# Redesigning a minibinder for a ThuA-like domain

The binder covers a patch of helices, loops and a short stretch of strand on a ThuA-like domain-containing protein from Bacillales. Two phenylalanines, an isoleucine and a leucine lie among polar and acidic groups there, and the 90-residue minibinder lays a four-stranded sheet across them.

Target sequence: MNKRINALLIGDNGVDVWHPLEPARQQLVQIIGESTNLTVTEDYDSLKELSRDEFDVVISYTDCWLRDLTTEQTAGLITFVAGGGGILVIHNGISLQRSSELAQMIGAKFITHPPYQILSYHGIEPTHPLLEGVPDFVMGEEPYVVEFDPFAPVKVFLEYEYQGRRYPAAWENGFGLSKIIYLQPGHDARSFEPEPFRQLIRNSVVYAAGCRPVTTAT

Starting binder: MSEEVLEELEEAVEEFVNGEEKQIYVTAEGSVDLSELKEFVEKLEEKYGLDFQLRRFRDGDDVYAQVIAVLGDAAFVFTAKLPEDSEDEN

This is the structural model for those sequences.
């Protein structure tokens, strides 16, 4: 029997968030629930004593654009990842970027986005493990424009097309003993409906947890 | 000066290798020269039998270095500011 992945999903609900956690949580349970025990929290103090014995991967869907994490919260996440715990950052989960230390760990900072629209997504390394069972696809999204940290060893593996140019849509980054994955799609519940992106999420959780992704297409 | 940061780094490494704490996270007071930090880290690796990673990140106009090690389920992260001139070393 294969061991199930233990994941901690962290994010925010409330009147002042741009990307409420609950709609994404509902979709994520359906997408990864067969492989993954998903623990969900809005309490950032859960990061303080984050244990690699308890969790294999953290999934960030944070909406902390306007507030700082405490030193202890940042330290807990940084040491978890440096020590081999995985992190998967989805769309607005890059809002951890208020900490420059966490921005470097993710590999980039969000700068801006043109309006929500249909985008074409293209794999740029077709043999990349994260693209197993993931064909090129189209979906509605905000075309996030990011600035990569100059010191981060980012490897982009998916791009979106906007106004005749290609932009990073997914990348991995190295930090300590771990792999970090960023996925640009995830604006709201609609983003989690296209099957290619659902497969990319399944691959990403498995890969971030230290396992090789396996296609589950039927 | 660099000496004070390097002394603080070695004290933290000693606590890490001798202590029971699973996580050590320290941000040093003061600045350290990157080349001096790299040389000192190599000496610490030999002295304590550890593998360190050295990374950098920018915070506004400042650049920081991080010294990272893992031993079993324990993790060590030490952060120190670099002088302004060091941010151009890539």

The structures and the effect of every change come from computer prediction, not from experiment. Each variant is made from, and compared with, the best design so far, called the template.

1. What does glutamine in place of Thr27 do? Predicted affinity rises. The threonine, on the binder's first strand, has no steady contact with the target, whereas the longer glutamine hydrogen-bonds to target Glu101. That extra reach probably helps, as may new hydrogen bonds from binder Arg55 to target Gln104 and from the backbone of binder Arg58 to target Asp149. This variant becomes the template.

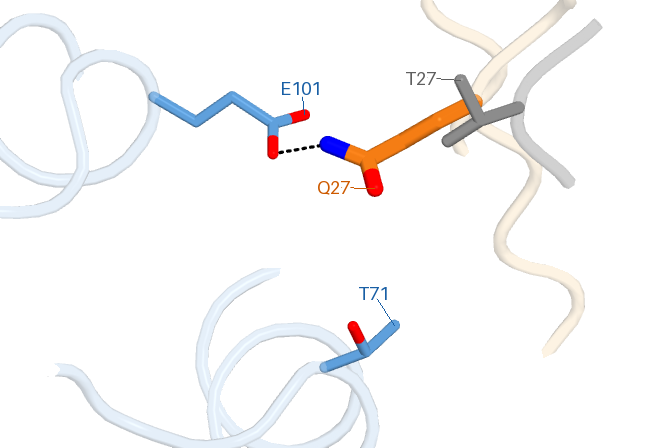
Glutamine in place of Thr27, with the old side chain gray, the new one orange, and target Thr71 and Glu101 blue. Throughout, dashed lines are the polar contacts of just the one model drawn; the description keeps to bonds found in a majority of the models.

2. How does the binder fare with asparagine in place of Asp59 and methionine in place of both Ala75 and Val77? Predicted affinity falls sharply. Binder positions 59 and 75 keep their partners, target Ser100 and Thr79, while Met77 shifts from target Thr79 to target Ala75 and Ile78. Binder Tyr25 loses touch with target Thr71 and Ile78. Two long side chains on the fourth strand may crowd the helix, though no change is isolated here.

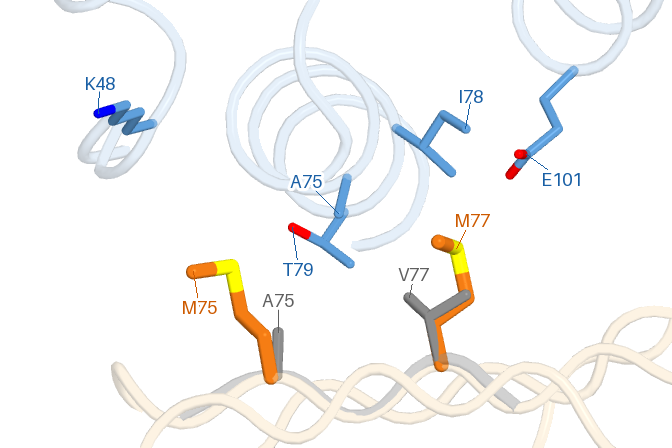
Methionine in place of Ala75 and Val77 near target Ala75, Ile78 and Thr79, with the old binder laid onto the new pose.

3. Does lysine in place of Arg58 matter? Predicted affinity stays about level, so the template stands. This second-strand position gives up a salt bridge to target Glu147 but still rests against target Pro150 and keeps its backbone hydrogen bond to target Asp149. The salt bridge appears dispensable.

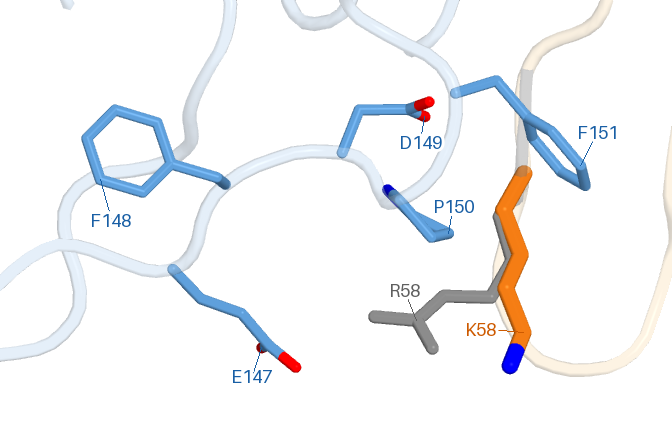
Lysine in place of Arg58, beside target Glu147, Asp149 and Pro150.

4. What about lysine in place of Gln23? The change is predicted to be tolerated, with no gain to carry forward. Both residues hydrogen-bond from the first strand to the backbone of target Leu50 and lean on target Thr79, suggesting that one long side chain with a donor at its tip can replace another.

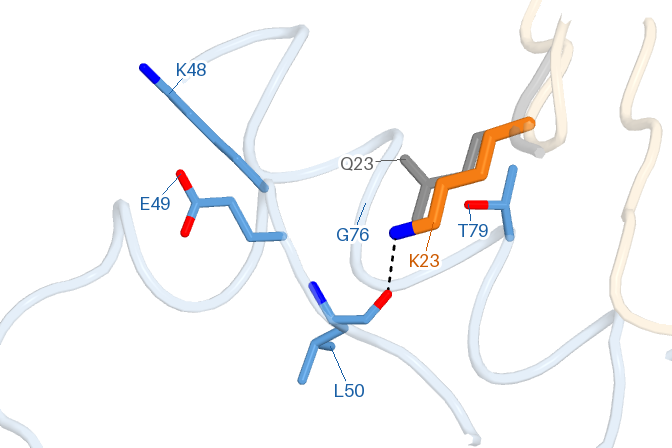
Lysine in place of Gln23, near target Leu50 and Thr79.

5. What follows from arginine in place of Gln23, threonine in place of Gln27 and valine in place of Ala75? Predicted affinity hardly moves, and the template is kept. Binder Arg23 bonds to the backbone of target Lys48, Thr27 gives up the bond to target Glu101, and Val75 stays against target Thr79. Since glutamine at 27 helped earlier, another change may be offsetting its removal.

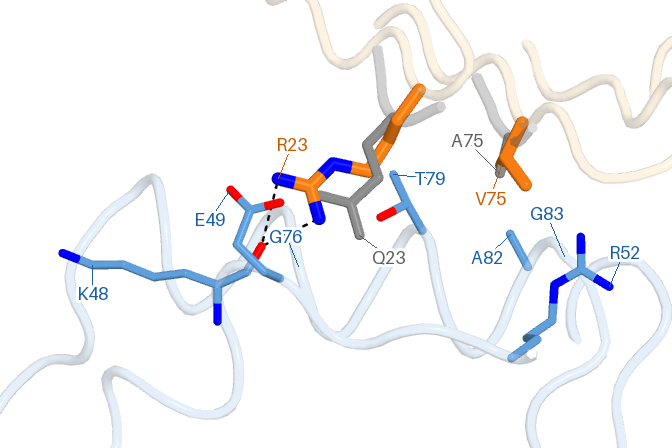
Arginine in place of Gln23 and valine in place of Ala75, with target Lys48, Arg52 and Thr79.

6. What happens with isoleucine in place of each of Gln23, Tyr25 and Phe57? The combination is predicted to be severely damaging. In the template, Tyr25 lies against target Thr71, Ala75 and Ile78 and hydrogen-bonds to target Glu101, while Phe57 covers target Ser100, Glu101 and Gln104. The variant cannot be placed reliably on the target, so its contacts are unknown. Losing two broad aromatic rings is a plausible cause.

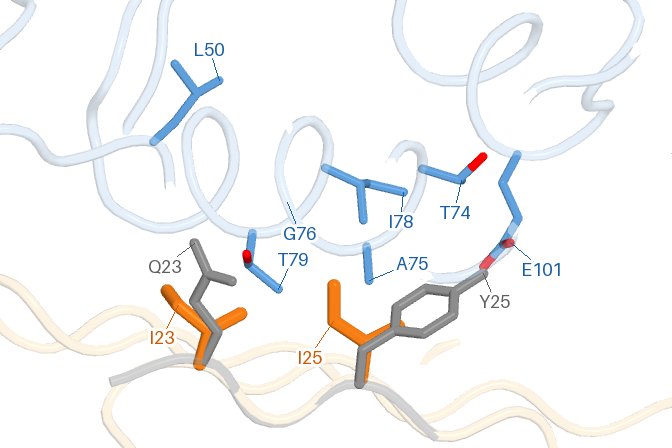
Isoleucine in place of Tyr25 and Gln23, laid onto the earlier design's pose near target Ala75, Ile78, Thr79 and Glu101.

7. And arginine in place of Gln23 alone? Predicted affinity is essentially unchanged, and glutamine stays. The hydrogen bond moves from the backbone of target Leu50 to that of Lys48, while contact with target Thr79 persists. Either backbone partner seems to serve.

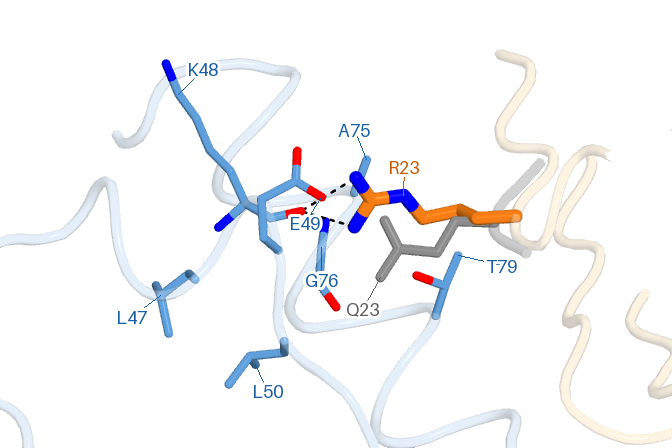
Arginine in place of Gln23, near target Lys48, Leu50 and Thr79.

8. What comes of methionine in place of Tyr25, leucine in place of Arg56 and threonine in place of Asp59? Predicted affinity decreases steeply. Methionine still touches target Ala75 and Ile78 but, lacking the ring and hydroxyl, loses target Thr71 and Glu101. Binder Leu56 keeps contact with target Phe151, and Thr59 meets target Ser100 without hydrogen-bonding to it. The binder's own Thr79 also loses its bond to target Glu101. A thinner polar network is a likely explanation, though no single change can be blamed.

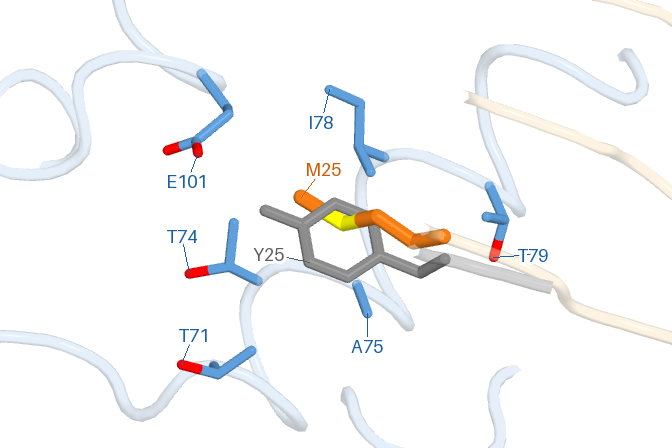
Methionine in place of Tyr25, with target Thr71, Ala75, Ile78 and Glu101.

9. How about proline in place of Ile24, phenylalanine in place of Tyr25 and proline in place of Phe57? There is a large fall in predicted affinity, and no trustworthy binding arrangement emerges. Binder Ile24 only grazes the target, but proline lacks the backbone NH used in strand pairing, so two prolines may distort the sheet. Phenylalanine also lacks the hydroxyl that Tyr25 offers to target Glu101. These effects cannot be separated.

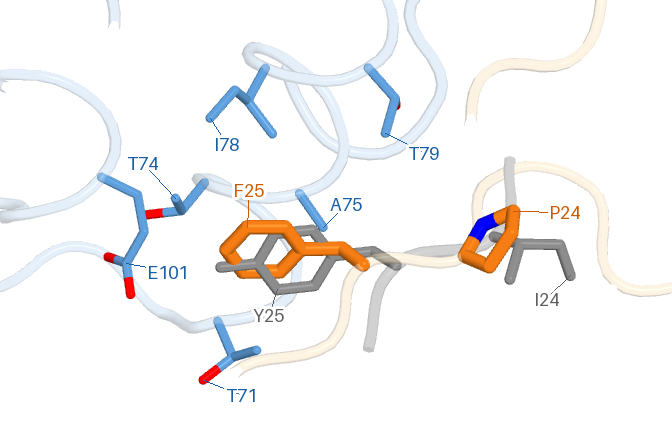
Phenylalanine in place of Tyr25 and proline in place of Ile24, near target Ala75, Thr79 and Glu101.

10. What is the effect of leucine in place of both Gln23 and Arg58, with aspartate in place of Gln66? Together they are predicted to be very damaging. The leucines keep nonpolar contacts but give up the hydrogen bond to target Leu50 and the salt bridge to target Glu147. On the third strand, Asp66 replaces a hydrogen bond to target Glu101 with a nearby negative charge, and binder Gln27 loses its bond to that glutamate too. Repulsion is the leading suspect, although the aspartate is not tested alone.

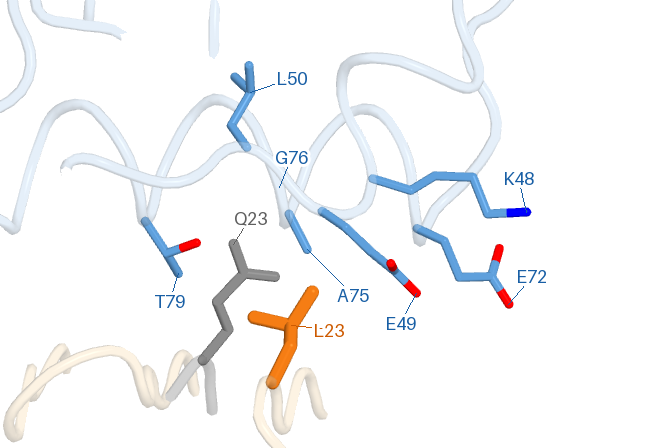
Leucine in place of Gln23, near target Leu50, Ala75 and Thr79.

11. What does tyrosine in place of Val77 do? It is predicted to be tolerated, and the template stays as it is. Where valine touches target Thr79, tyrosine reaches target Ile78, Phe175 and Glu101, hydrogen-bonding to the last. Meanwhile binder Thr79 loses its bond to that glutamate and binder Gln66 loses contact with Phe175, so the ring may simply take over its neighbors' work.

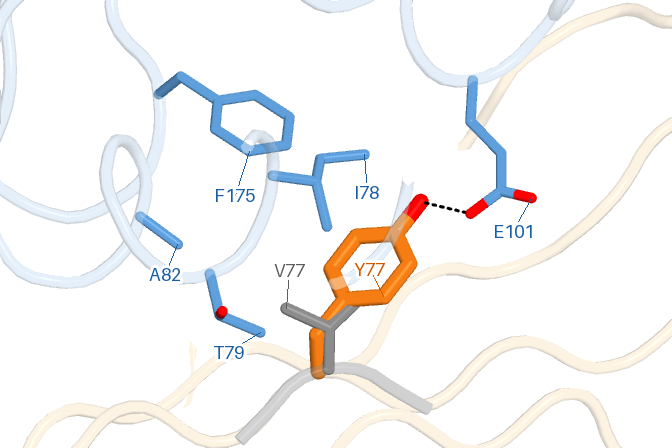
Tyrosine in place of Val77, with target Ile78, Glu101 and Phe175.

12. How do arginine in place of Gln23, lysine in place of Arg58 and glutamate in place of Asp61 combine? Predicted affinity holds steady, and none is adopted. The first two behave as they do singly, bonding to the backbone of target Lys48 and dropping the salt bridge to target Glu147. Binder position 61 sits in a loop, where neither acid makes lasting contact with the target.

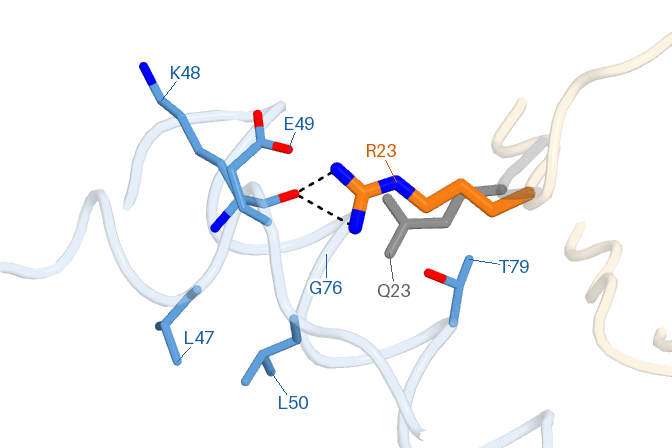
Arginine in place of Gln23, beside target Lys48, Glu49, Leu50 and Thr79.

13. What about asparagine in place of Val77? Predicted affinity decreases. Asparagine touches target Ile78 and hydrogen-bonds to target Glu101, while binder Thr79 loses its own bond to that residue. Tyrosine makes the same trade without penalty, so the cost may come from putting a small polar group where valine and tyrosine both supply nonpolar surface.

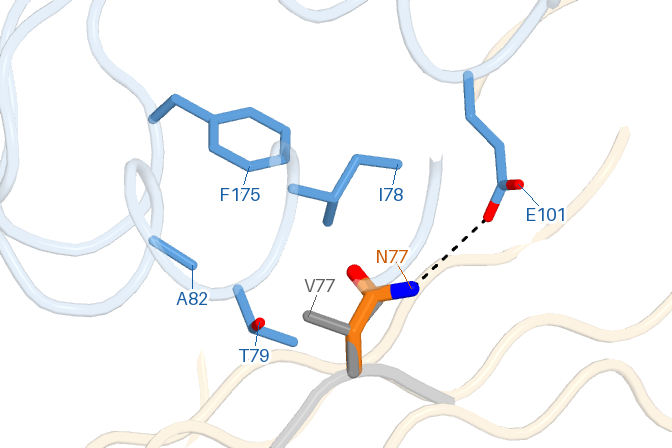
Asparagine in place of Val77, near target Ile78, Thr79 and Glu101.

14. What happens with glutamate in place of Arg56, histidine in place of Phe57 and serine in place of Ala75? Predicted affinity falls a long way. Binder Glu56 still touches target Phe151, His57 trades contact with target Glu101 for a hydrogen bond to target Asp149, and Ser75 bonds to target Arg52 and the backbone of target Thr79. Binder Arg55 loses its bond to target Gln104. The new hydrogen bonds may not repay the cost of taking these more polar groups out of water.

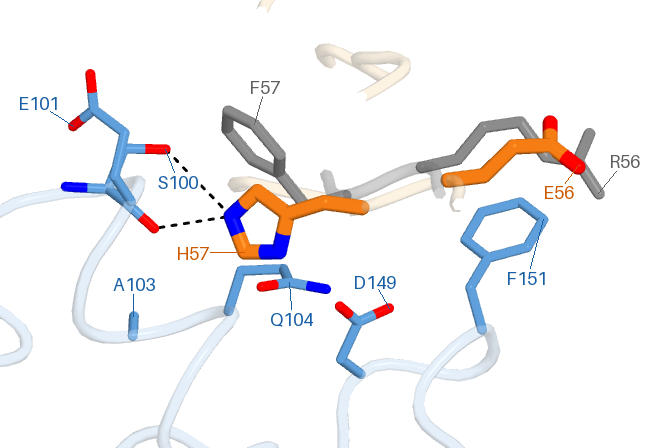
Histidine in place of Phe57 and glutamate in place of Arg56, with target Glu101, Gln104, Asp149 and Phe151.

15. What comes of lysine in place of both Arg58 and Leu71, with valine in place of Ala75? The set is predicted to be advantageous, and it becomes the template. Binder Lys58 loses the salt bridge but adds contact with target Phe151, Val75 brings a larger nonpolar group to target Thr79, and Lys71 has no steady partner on the target. Binder Gln66 gains a bond to target Gln104, and binder Asp73 no longer sits close to the like-charged target Asp53. Valine could also explain the apparent compensation in variant 5, but its share is not isolated.

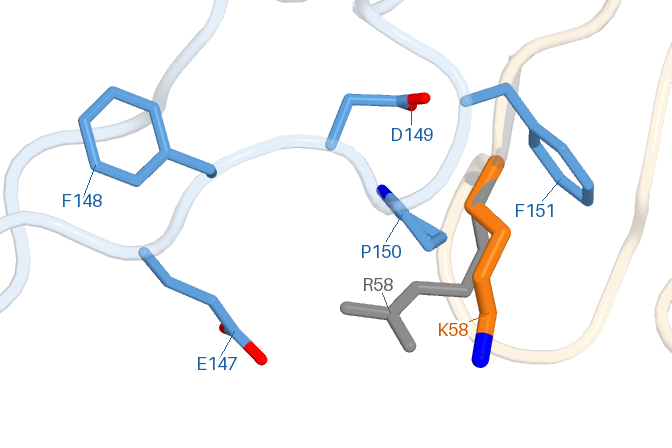
Lysine in place of Arg58, beside target Asp149, Pro150 and Phe151.

16. How does histidine in place of Phe57 fare by itself? Predicted affinity falls. Histidine lies against the same target residues, Ser100, Glu101 and Gln104, and binder Asp59 gains a salt bridge to target Lys109. As in variant 14, however, binder Arg55 loses its bond to target Gln104. The larger, less polar phenylalanine ring probably fits this surface better and may help position the arginine.

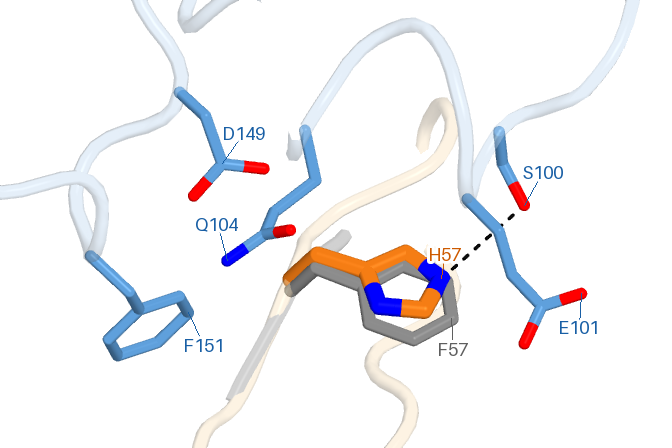
Histidine in place of Phe57, with target Ser100, Glu101 and Gln104.

17. Does glutamate in place of Gln53 make a difference? Predicted affinity is much the same, so the template keeps glutamine. The second-strand residue retains its hydrogen bond to the backbone of target Gly176, though it no longer rests against that glycine. The added charge seems to matter little here.

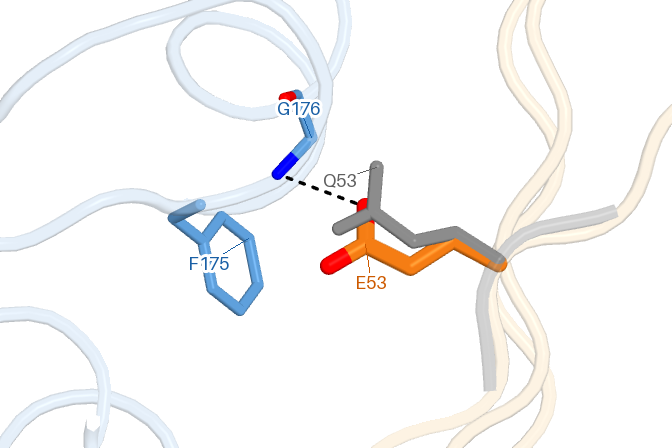
Glutamate in place of Gln53, beside target Phe175 and Gly176.

The best design overall is variant 15, with glutamine in place of Thr27, lysine in place of Arg58 and Leu71, and valine in place of Ala75. Its predicted affinity is far above that of the starting binder, and its interface is modelled with confidence.

Final binder: MSEEVLEELEEAVEEFVNGEEKQIYVQAEGSVDLSELKEFVEKLEEKYGLDFQLRRFKDGDDVYAQVIAVKGDAVFVFTAKLPEDSEDEN

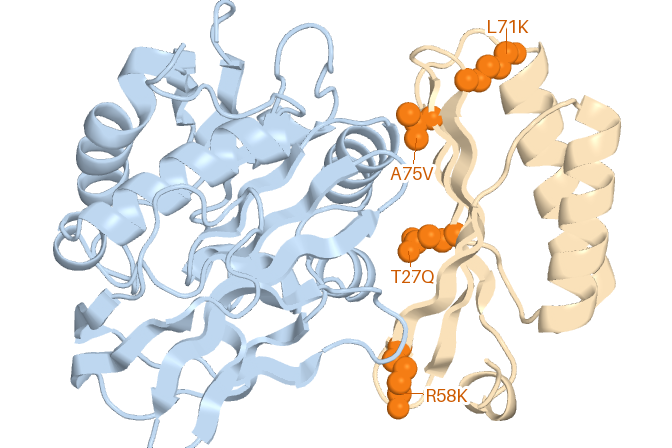
The final complex, with the target pale blue, the binder pale orange and the side chains that differ from the start as orange spheres.

The predictions favor a binder that surrounds target Glu101 with neutral hydrogen-bond donors, here binder Tyr25, Gln27, Gln66 and Thr79. They favor phenylalanine at binder position 57, with Arg55 bonding to target Gln104, and apparently tyrosine at 25, although that residue is only ever changed alongside others. Valines at binder positions 75 and 77 suit the helix bearing target Ile78 and Thr79, with tyrosine also accepted at 77. The binder has more freedom at 23 (glutamine, lysine or arginine), 53 (glutamine or glutamate) and 58 (arginine or lysine).

The predictions count against histidine at 57 and asparagine at 77. With less certainty, since these come in combinations, they also disfavor an acid next to target Glu101, prolines in the binder's strands and paired methionines on its fourth strand. A new hydrogen bond is expected to help most when it leaves existing bonds and nonpolar contact intact.